The target in this section is the SEL1-like repeat protein from Helicobacter pylori, and the sequence used may be a single domain of it. SEL1-like repeats are built from pairs of helices.

Target sequence: MNGDRVKQDSKKAVALFEKACKLGYKEVCEMVTYKGLCELGHKEACEIFSLEVLCRLSDLKACAMSYDKKKP

The binder is a nanobody of 122 residues, numbered here sequentially along the chain rather than by an antibody scheme.

Starting binder sequence: QVQLQESGGGLVQAGGSLRLSCAASGTISGILFTGWYRQAPGKEREFVATITSGGTIHYADSVKGRFTISRDNAKNTVYLQMNSLKPEDTAVYYCAVNKLQGGGSSLFTNYWGQGTQVTVSS

Folding the sequences together gives this model.
Amino acid sequence: MNGDRVKQDSKKAVALFEKACKLGYKEVCEMVTYKGLCELGHKEACEIFSLEVLCRLSDLKACAMSYDKKKP
Amino acid sequence: QVQLQESGGGLVQAGGSLRLSCAASGTISGILFTGWYRQAPGKEREFVATITSGGTIHYADSVKGRFTISRDNAKNTVYLQMNSLKPEDTAVYYCAVNKLQGGGSSLFTNYWGQGTQVTVSS
């Protein structure tokens, strides 16, 4: 039940993030860029994007994991 | 709407260097990132390096420390400096950009160059 709700919320959030990026919100565009990188084969970017979506849905563990994966 | 022209490929001995260029023209607003990808015969195309519009850089593990991506915004050109080349780096190298779409159902479009051959002999 919670997994289905999180998946649905994630799909809605991604659509809103993509629209916000088109409107010029730079921080959202940086996050959405990981989706594009993933699509072109940067596999770590796929993980980062998924975690960023969950982080923006208030999953604090996902925020910490995303931060660790972005470190050089 | 975006045209990409790669250049700088060629034949080089192992240990050598090449610099690839990717010049972008056309409607270049809304580019989120530019990247280099490569495809060897019989293999899938693989990620090599990217630079985002915000300047963040990513490399594939196989090229870290040997390849450097950079950008000249005045020339709308992205470069890949390839040092310490190995036979395993032999491939066609493609430049690609990911760009925001202004309309339609798709939010992003990828544009690809024609590719430039890099051959590293042992």
């Amino acid at each position: 039940m919670n997994g289905d709700r999180v998946k649905q919320d994630s799909k809605k959030a991604v659509a809103l993030f993509e629209k916000a990026c088109k409107l010029g919100y730079k921080e959202v565009c940086e996050m959405v860029t990981y989706k594009g990188l993933c699509e072109l084969g940067h596999k770590e970017a796929c993980e980062i994007f998924s975690l960023e979506v969950l982080c923006r849905l208030s999953d604090l563990k996902a925020c910490a994991m995303s931060y660790d994966k972005k470190k050089p | 709407q975006v045209q990409l022209q790669e250049s700088g490929g060629g034949l080089v001995q192992a240990g050598g260097s090449l610099r690839l260029s990717c010049a972008a023209s056309g409607t270049i607003s809304g580019i989120l990132f530019t990247g280099w990808y490569r495809q060897a015969p019989g293999k899938e195309r693989e990620f090599v390096a990217t630079i985002t519009s915000g300047g963040t850089i990513h490399y594939a593990d196989s090229v870290k420390g040997r390849f450097t991506i950079s950008r000249d915004n005045a020339k709308n050109t992205v470069y890949l400096q390839m040092n310490s080349l190995k036979p395993e780096d032999t491939a066609v190298y493609y430049c690609a950009v990911n760009k925001l779409q202004g309309g339609g159902s798709s939010l992003f479009t990828n544009y690809w160059g024609q590719g430039t051959q890099v051959t590293v002999s042992s």

Everything reported below is a computer prediction, structures and outcomes alike, resting on how a model rates the interface and not on any measurement.

The starting design sits mainly on helical surface of the target. From CDR1, Phe33 covers target residues Thr33, Gly36, Leu37 and Leu40. In CDR2, Thr50 rests on Leu37, Thr52 on Thr33, and His58 on the loop residue His42. In CDR3, Leu100 meets Cys21 and Lys22, Leu107 meets Glu18 and Lys22, Phe108 lies against Val32, and Asn110 against Leu40. Two framework residues contribute as well: Tyr37 at Leu40 and Phe47 at His42. This design is the first current lead, and each trial is compared with the lead of its moment.

Trial 1 makes three changes in CDR3: glycine 103 to glutamate, phenylalanine 108 to valine and asparagine 110 to isoleucine. The variant is predicted to bind far more weakly, so the starting design stays in the lead. In the lead, Gly103 only grazes the target's Lys22, while Phe108 covers Val32 and Asn110 touches Leu40. The model cannot place the three new side chains with confidence. Valine offers less surface than phenylalanine, which may contribute, but the changes are not separated.

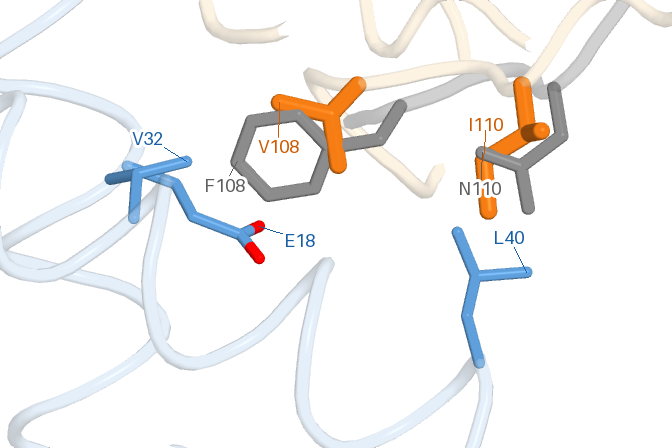
Close-up of phenylalanine 108 to valine and asparagine 110 to isoleucine near target residues Glu18, Val32 and Leu40, with old side chains in gray, new ones in orange and target residues in blue. Each close-up shows one of several predicted models, with close polar atoms joined by dashes; some don't hold up in repeat predictions, and the text doesn't count them.

Trial 2 combines phenylalanine 33 to leucine in CDR1 with serine 106 to tyrosine and asparagine 110 to leucine in CDR3. Again the prediction is far weaker binding, and the lead is unchanged. Phe33 has the broadest contact in the lead, spanning Thr33, Gly36, Leu37 and Leu40 of the target. Leucine is greasy too but has no aromatic ring, a plausible part of the loss. Ser106 merely brushes Lys22, and no contact of the new residues is reliably modelled.

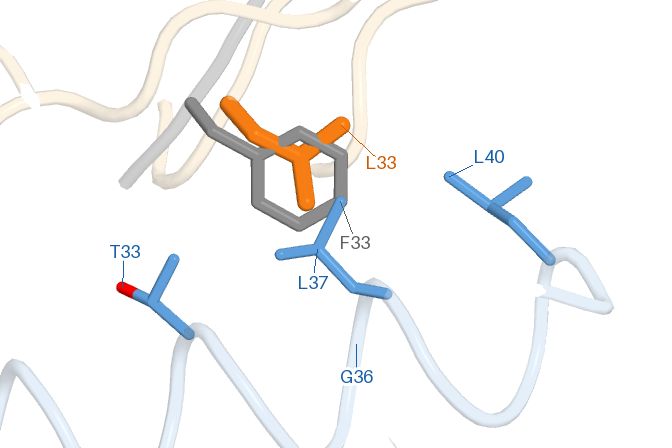
Close-up of phenylalanine 33 to leucine with target residues Thr33, Gly36, Leu37 and Leu40.

Trial 3 changes histidine 58 to leucine in CDR2, and leucine 107 to proline and asparagine 110 to isoleucine in CDR3. The lead holds, since this variant is predicted to bind far more weakly. His58 had rested on the target's His42, Leu107 on Glu18 and Lys22, and Asn110 on Leu40; none of the replacements settles into a trusted position. Proline stiffens a backbone, so it may disturb the loop, although the other two changes could matter as much.

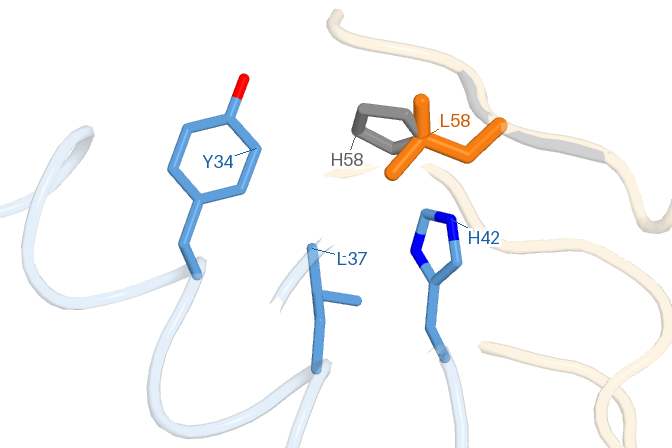
Close-up of histidine 58 to leucine, the variant laid onto the earlier design's pose, with target residues Tyr34, Leu37 and His42.

Trial 4 makes two serines: threonine 52 in CDR2 and asparagine 110 in CDR3. This pair is predicted to bind more weakly than the current lead, plainly but not drastically, and is set aside. Thr52 touches the target's Thr33, and Asn110 touches Leu40. Both serines are smaller than what they replace, so lost surface is a reasonable guess; the model gives no dependable contacts to confirm it.

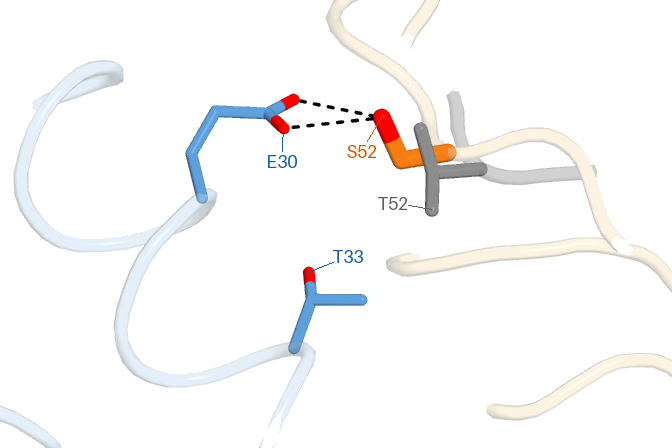
Close-up of threonine 52 to serine with target residues Glu30 and Thr33.

Trial 5 pairs threonine 50 to tryptophan in CDR2 with leucine 100 to isoleucine in CDR3. It is predicted to bind far more weakly, and the starting design remains the lead. Thr50 is a small residue against the target's Leu37, and tryptophan may simply be too bulky there. Leu100 lies on Cys21 and Lys22. Isoleucine is equally greasy but branched differently, and whether that matters cannot be told from this pair.

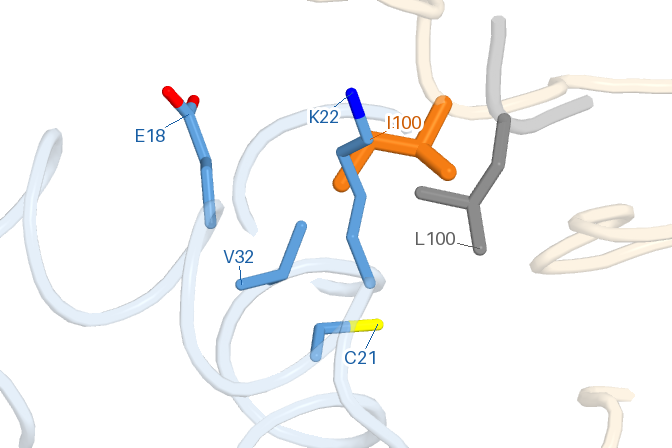
Close-up of leucine 100 to isoleucine with target residues Glu18, Cys21, Lys22 and Val32.

Trial 6 returns to the same two positions, with threonine 50 to lysine and leucine 100 to phenylalanine. The outcome is another prediction of far weaker binding, with no change of lead. Lysine brings a positive charge to a spot facing the greasy Leu37, which probably suits it badly. Phenylalanine 100 would have to take over from leucine at Cys21 and Lys22, and the model finds no firm place for it.

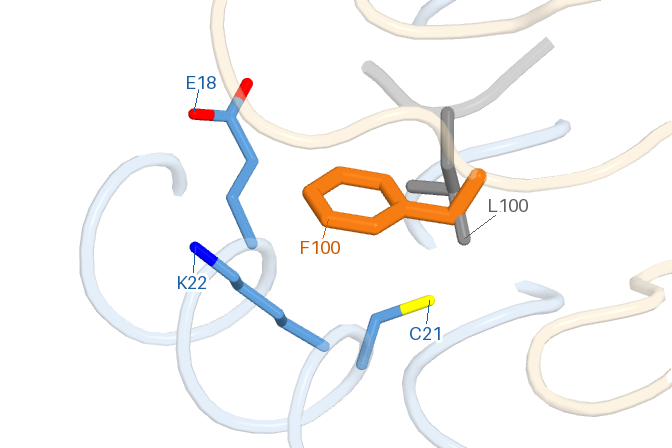
Close-up of leucine 100 to phenylalanine with target residues Glu18, Cys21 and Lys22.

Trial 7 changes glycine 102 to arginine and serine 106 to glutamate, both in CDR3. This variant is predicted to bind more tightly and becomes the current lead. Both original residues only skim the target's Lys22. Now the Arg102 side chain hydrogen-bonds to the backbone of Lys22, while residues 104 and 106 reach Lys22 through hydrogen bonds from their own backbones. Phe108 also gains contact with Glu39. Glutamate's negative charge may be welcome near a positive lysine, but the two changes share the credit.

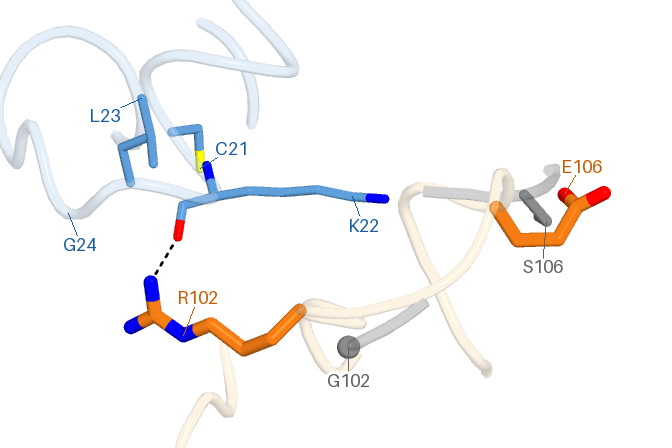
Close-up of glycine 102 to arginine and serine 106 to glutamate with target residues Cys21, Lys22, Leu23 and Gly24.

Trial 8 takes this new lead and changes leucine 32 to valine in CDR1 and leucine 107 to isoleucine in CDR3. The variant is predicted to bind far more weakly and is not carried forward. Leu32 makes only slight contact with the target's Thr33, whereas Leu107 lies on Glu18 and Lys22. All four residues are greasy, so the cause may be fit rather than polarity. The contacts do not settle it.

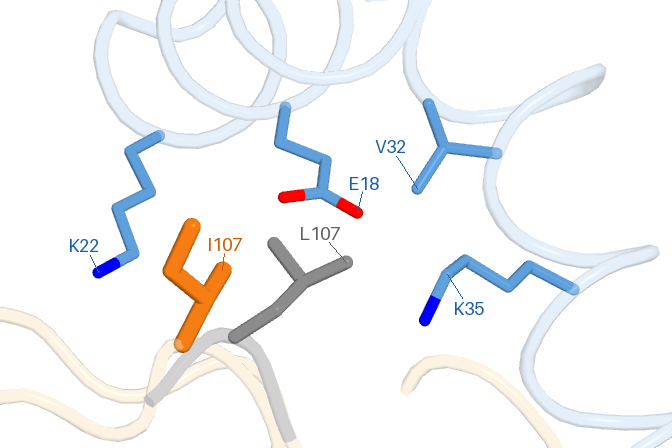
Close-up of leucine 107 to isoleucine, the variant laid onto the earlier design's pose, with target residues Glu18, Lys22, Val32 and Lys35.

Trial 9 joins phenylalanine 33 to isoleucine in CDR1 with arginine 102 to histidine in CDR3. Binding is predicted to be far weaker, and the lead from trial 7 stands. Isoleucine, like the leucine tried earlier, lacks the ring that Phe33 lays across Thr33, Gly36, Leu37 and Leu40. Histidine is shorter than arginine and replaces the side chain bonded to the Lys22 backbone. Either loss could weigh here.

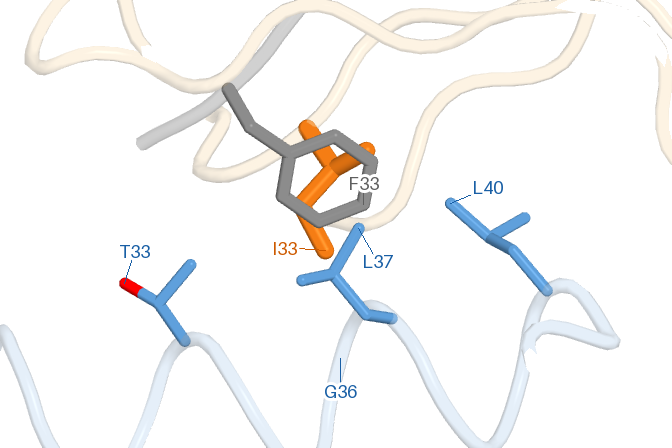
Close-up of phenylalanine 33 to isoleucine with target residues Thr33, Gly36, Leu37 and Leu40.

Trial 10 changes glutamate 106 back to serine and threonine 109 to tyrosine, both in CDR3. The pair is predicted to bind far more weakly than the current lead, which is kept. Glu106 holds Lys22 through its backbone, and its negative charge near that lysine disappears with serine. Thr109 has no steady contact with the target, so the contacts do not show what tyrosine does there.

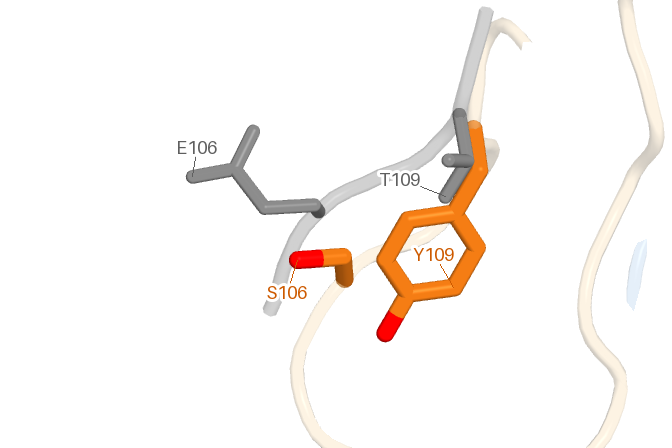
Close-up of glutamate 106 to serine and threonine 109 to tyrosine, with no target residue close enough to be drawn.

Trial 11 makes two glycines into serines: glycine 54 in CDR2 and glycine 104 in CDR3. It is predicted to bind more tightly and takes over as the current lead. Ser54 just reaches the target's Glu30, and residue 104 keeps its backbone hydrogen bond to Lys22. Elsewhere, Leu32 now lies on Val32 and Thr33, and His58 hydrogen-bonds to Tyr34, while Leu107 gives up Lys22. Serine is less flexible than glycine, which may steady the loops, though this is only an inference.

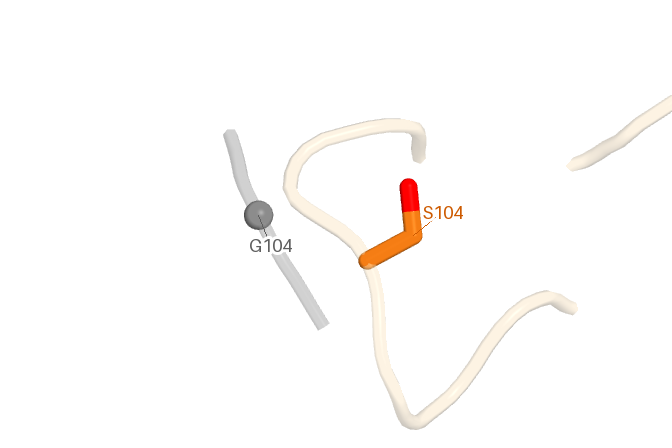
Close-up of glycine 104 to serine, with no target residue close enough to be drawn.

Trial 12 changes glycine 30 to asparagine in CDR1, and serine 104 back to glycine and phenylalanine 108 to tryptophan in CDR3. The variant is predicted to bind more tightly and becomes the lead. Asn30 has no steady contact, and Gly104 retains the backbone bond to Lys22. Trp108 covers the same residues as Phe108 did, Val32, Lys35, Gly36 and Glu39, and its larger aromatic surface may help. Leu107 regains Lys22 and lets go of Lys35. No single change can claim the gain.

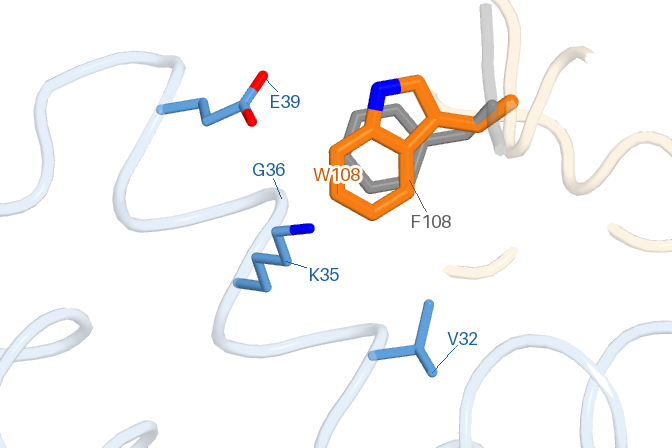
Close-up of phenylalanine 108 to tryptophan with target residues Val32, Lys35, Gly36 and Glu39.

Trial 13 changes arginine 102 to leucine and tryptophan 108 to glutamate in CDR3. It is predicted to bind far more weakly, leaving the lead in place. Leucine cannot make the side-chain hydrogen bond that Arg102 gives to the Lys22 backbone. Glutamate, for its part, removes the aromatic cover over Val32, Lys35, Gly36 and Glu39.

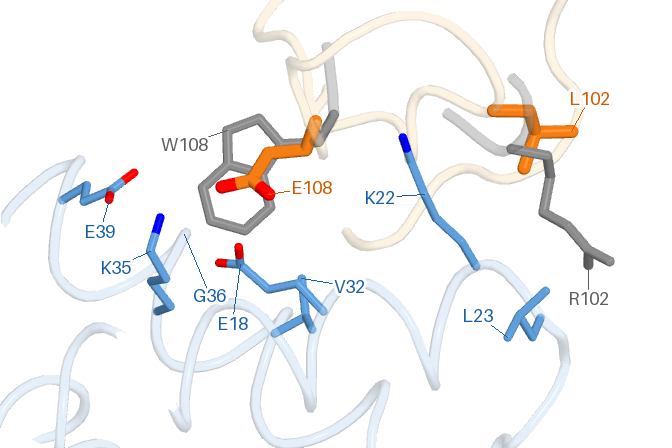
Close-up of tryptophan 108 to glutamate and arginine 102 to leucine with target residues Glu18, Lys22, Leu23, Val32, Lys35, Gly36 and Glu39.

Trial 14 repeats the changes of trial 3 on the newer lead: histidine 58 to leucine, leucine 107 to proline and asparagine 110 to isoleucine. Here too the prediction is far weaker binding, and the lead does not move. His58 now does more than before, hydrogen-bonding to Tyr34 as well as lying on Tyr34 and His42, and leucine cannot supply that bond. Leu107 touches Glu18, Lys22 and Val32, and Asn110 still meets Leu40.

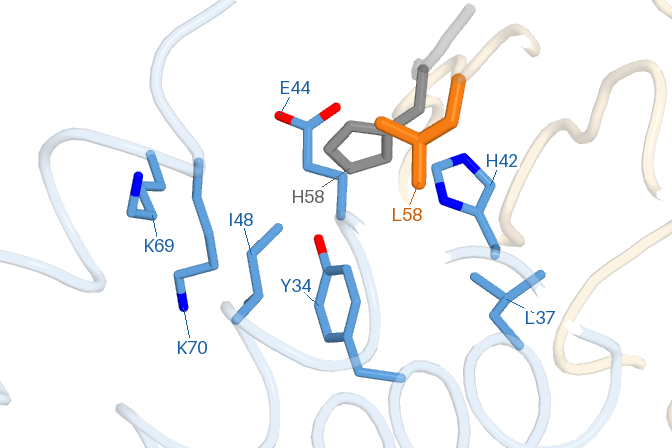
Close-up of histidine 58 to leucine with target residues Tyr34, Leu37, His42, Glu44, Ile48, Lys69 and Lys70.

Trial 15 changes phenylalanine 33 to leucine, threonine 52 to leucine and leucine 107 to phenylalanine, one in each CDR. The variant is predicted to bind far more weakly and is dropped. Phe33 again loses its ring, Thr52 its small polar side chain beside Thr33, and Leu107 its modest size over Glu18, Lys22 and Val32. The model does not show which loss dominates.

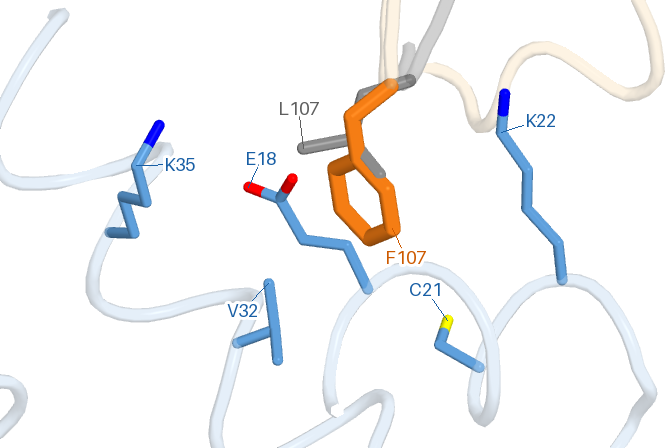
Close-up of leucine 107 to phenylalanine with target residues Glu18, Cys21, Lys22, Val32 and Lys35.

Trial 16 changes phenylalanine 33 to valine, threonine 56 to tryptophan and leucine 107 to isoleucine. It is predicted to bind far more weakly than the current lead, which is retained. Valine is much smaller than the phenylalanine it replaces and has no ring. Thr56 makes only passing contact with Tyr34 and Lys70, so the large tryptophan has little established contact to build on.

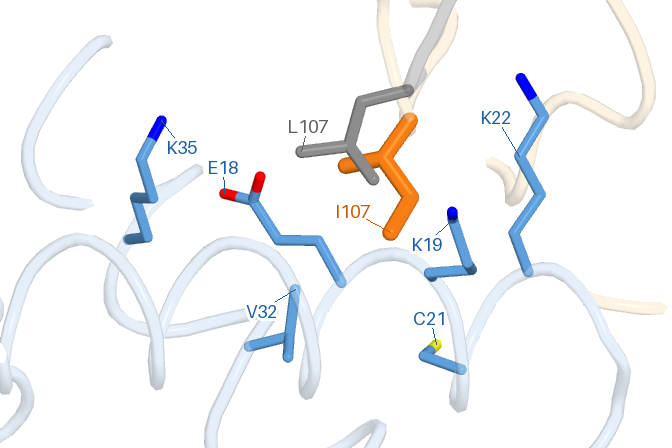
Close-up of leucine 107 to isoleucine with target residues Glu18, Lys19, Cys21, Lys22, Val32 and Lys35.

The best design overall is therefore the one from trial 12, predicted to bind far more tightly than the starting design. It differs from the start by asparagine 30, serine 54, arginine 102, glutamate 106 and tryptophan 108.

Final binder sequence: QVQLQESGGGLVQAGGSLRLSCAASGTISNILFTGWYRQAPGKEREFVATITSSGTIHYADSVKGRFTISRDNAKNTVYLQMNSLKPEDTAVYYCAVNKLQRGGSELWTNYWGQGTQVTVSS

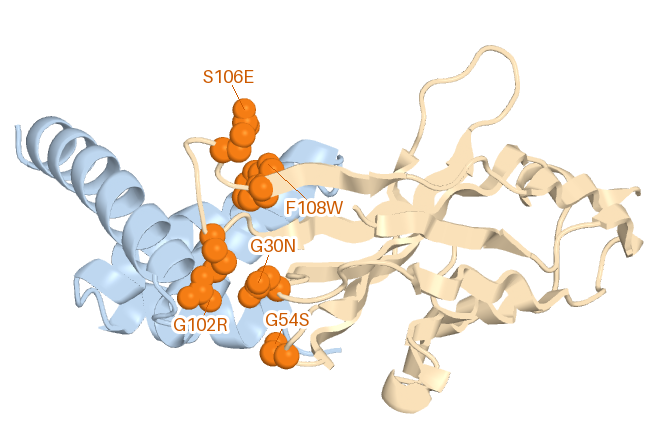
The whole final complex, with the target in pale blue, the binder in pale orange and the side chains that differ from the start as orange spheres.

Taken together, the predictions favor a binder that lays an aromatic residue at position 33 across the target's Thr33, Gly36, Leu37 and Leu40; leucine, isoleucine and valine all appear there in weaker variants. They also favor a large aromatic at 108 over Val32, Lys35, Gly36 and Glu39, where valine and glutamate accompany losses. Around Lys22, arginine at 102 and glutamate at 106 arrive together with a gain, and variants that replace either one fall back. Position 104 accepts glycine or serine, as expected if its backbone makes the contact.

Leucine seems best kept at 100 and 107, since even isoleucine or phenylalanine comes with weaker predicted binding. Small threonines suit 50 and 52, histidine suits 58 beside Tyr34 and His42, and asparagine suits 110 against Leu40. What the predictions advise against is bulk or positive charge at 50, proline at 107, and greasy replacements at 58 and 110. These lessons remain tentative, because every trial made more than one change at once and no position was tested alone.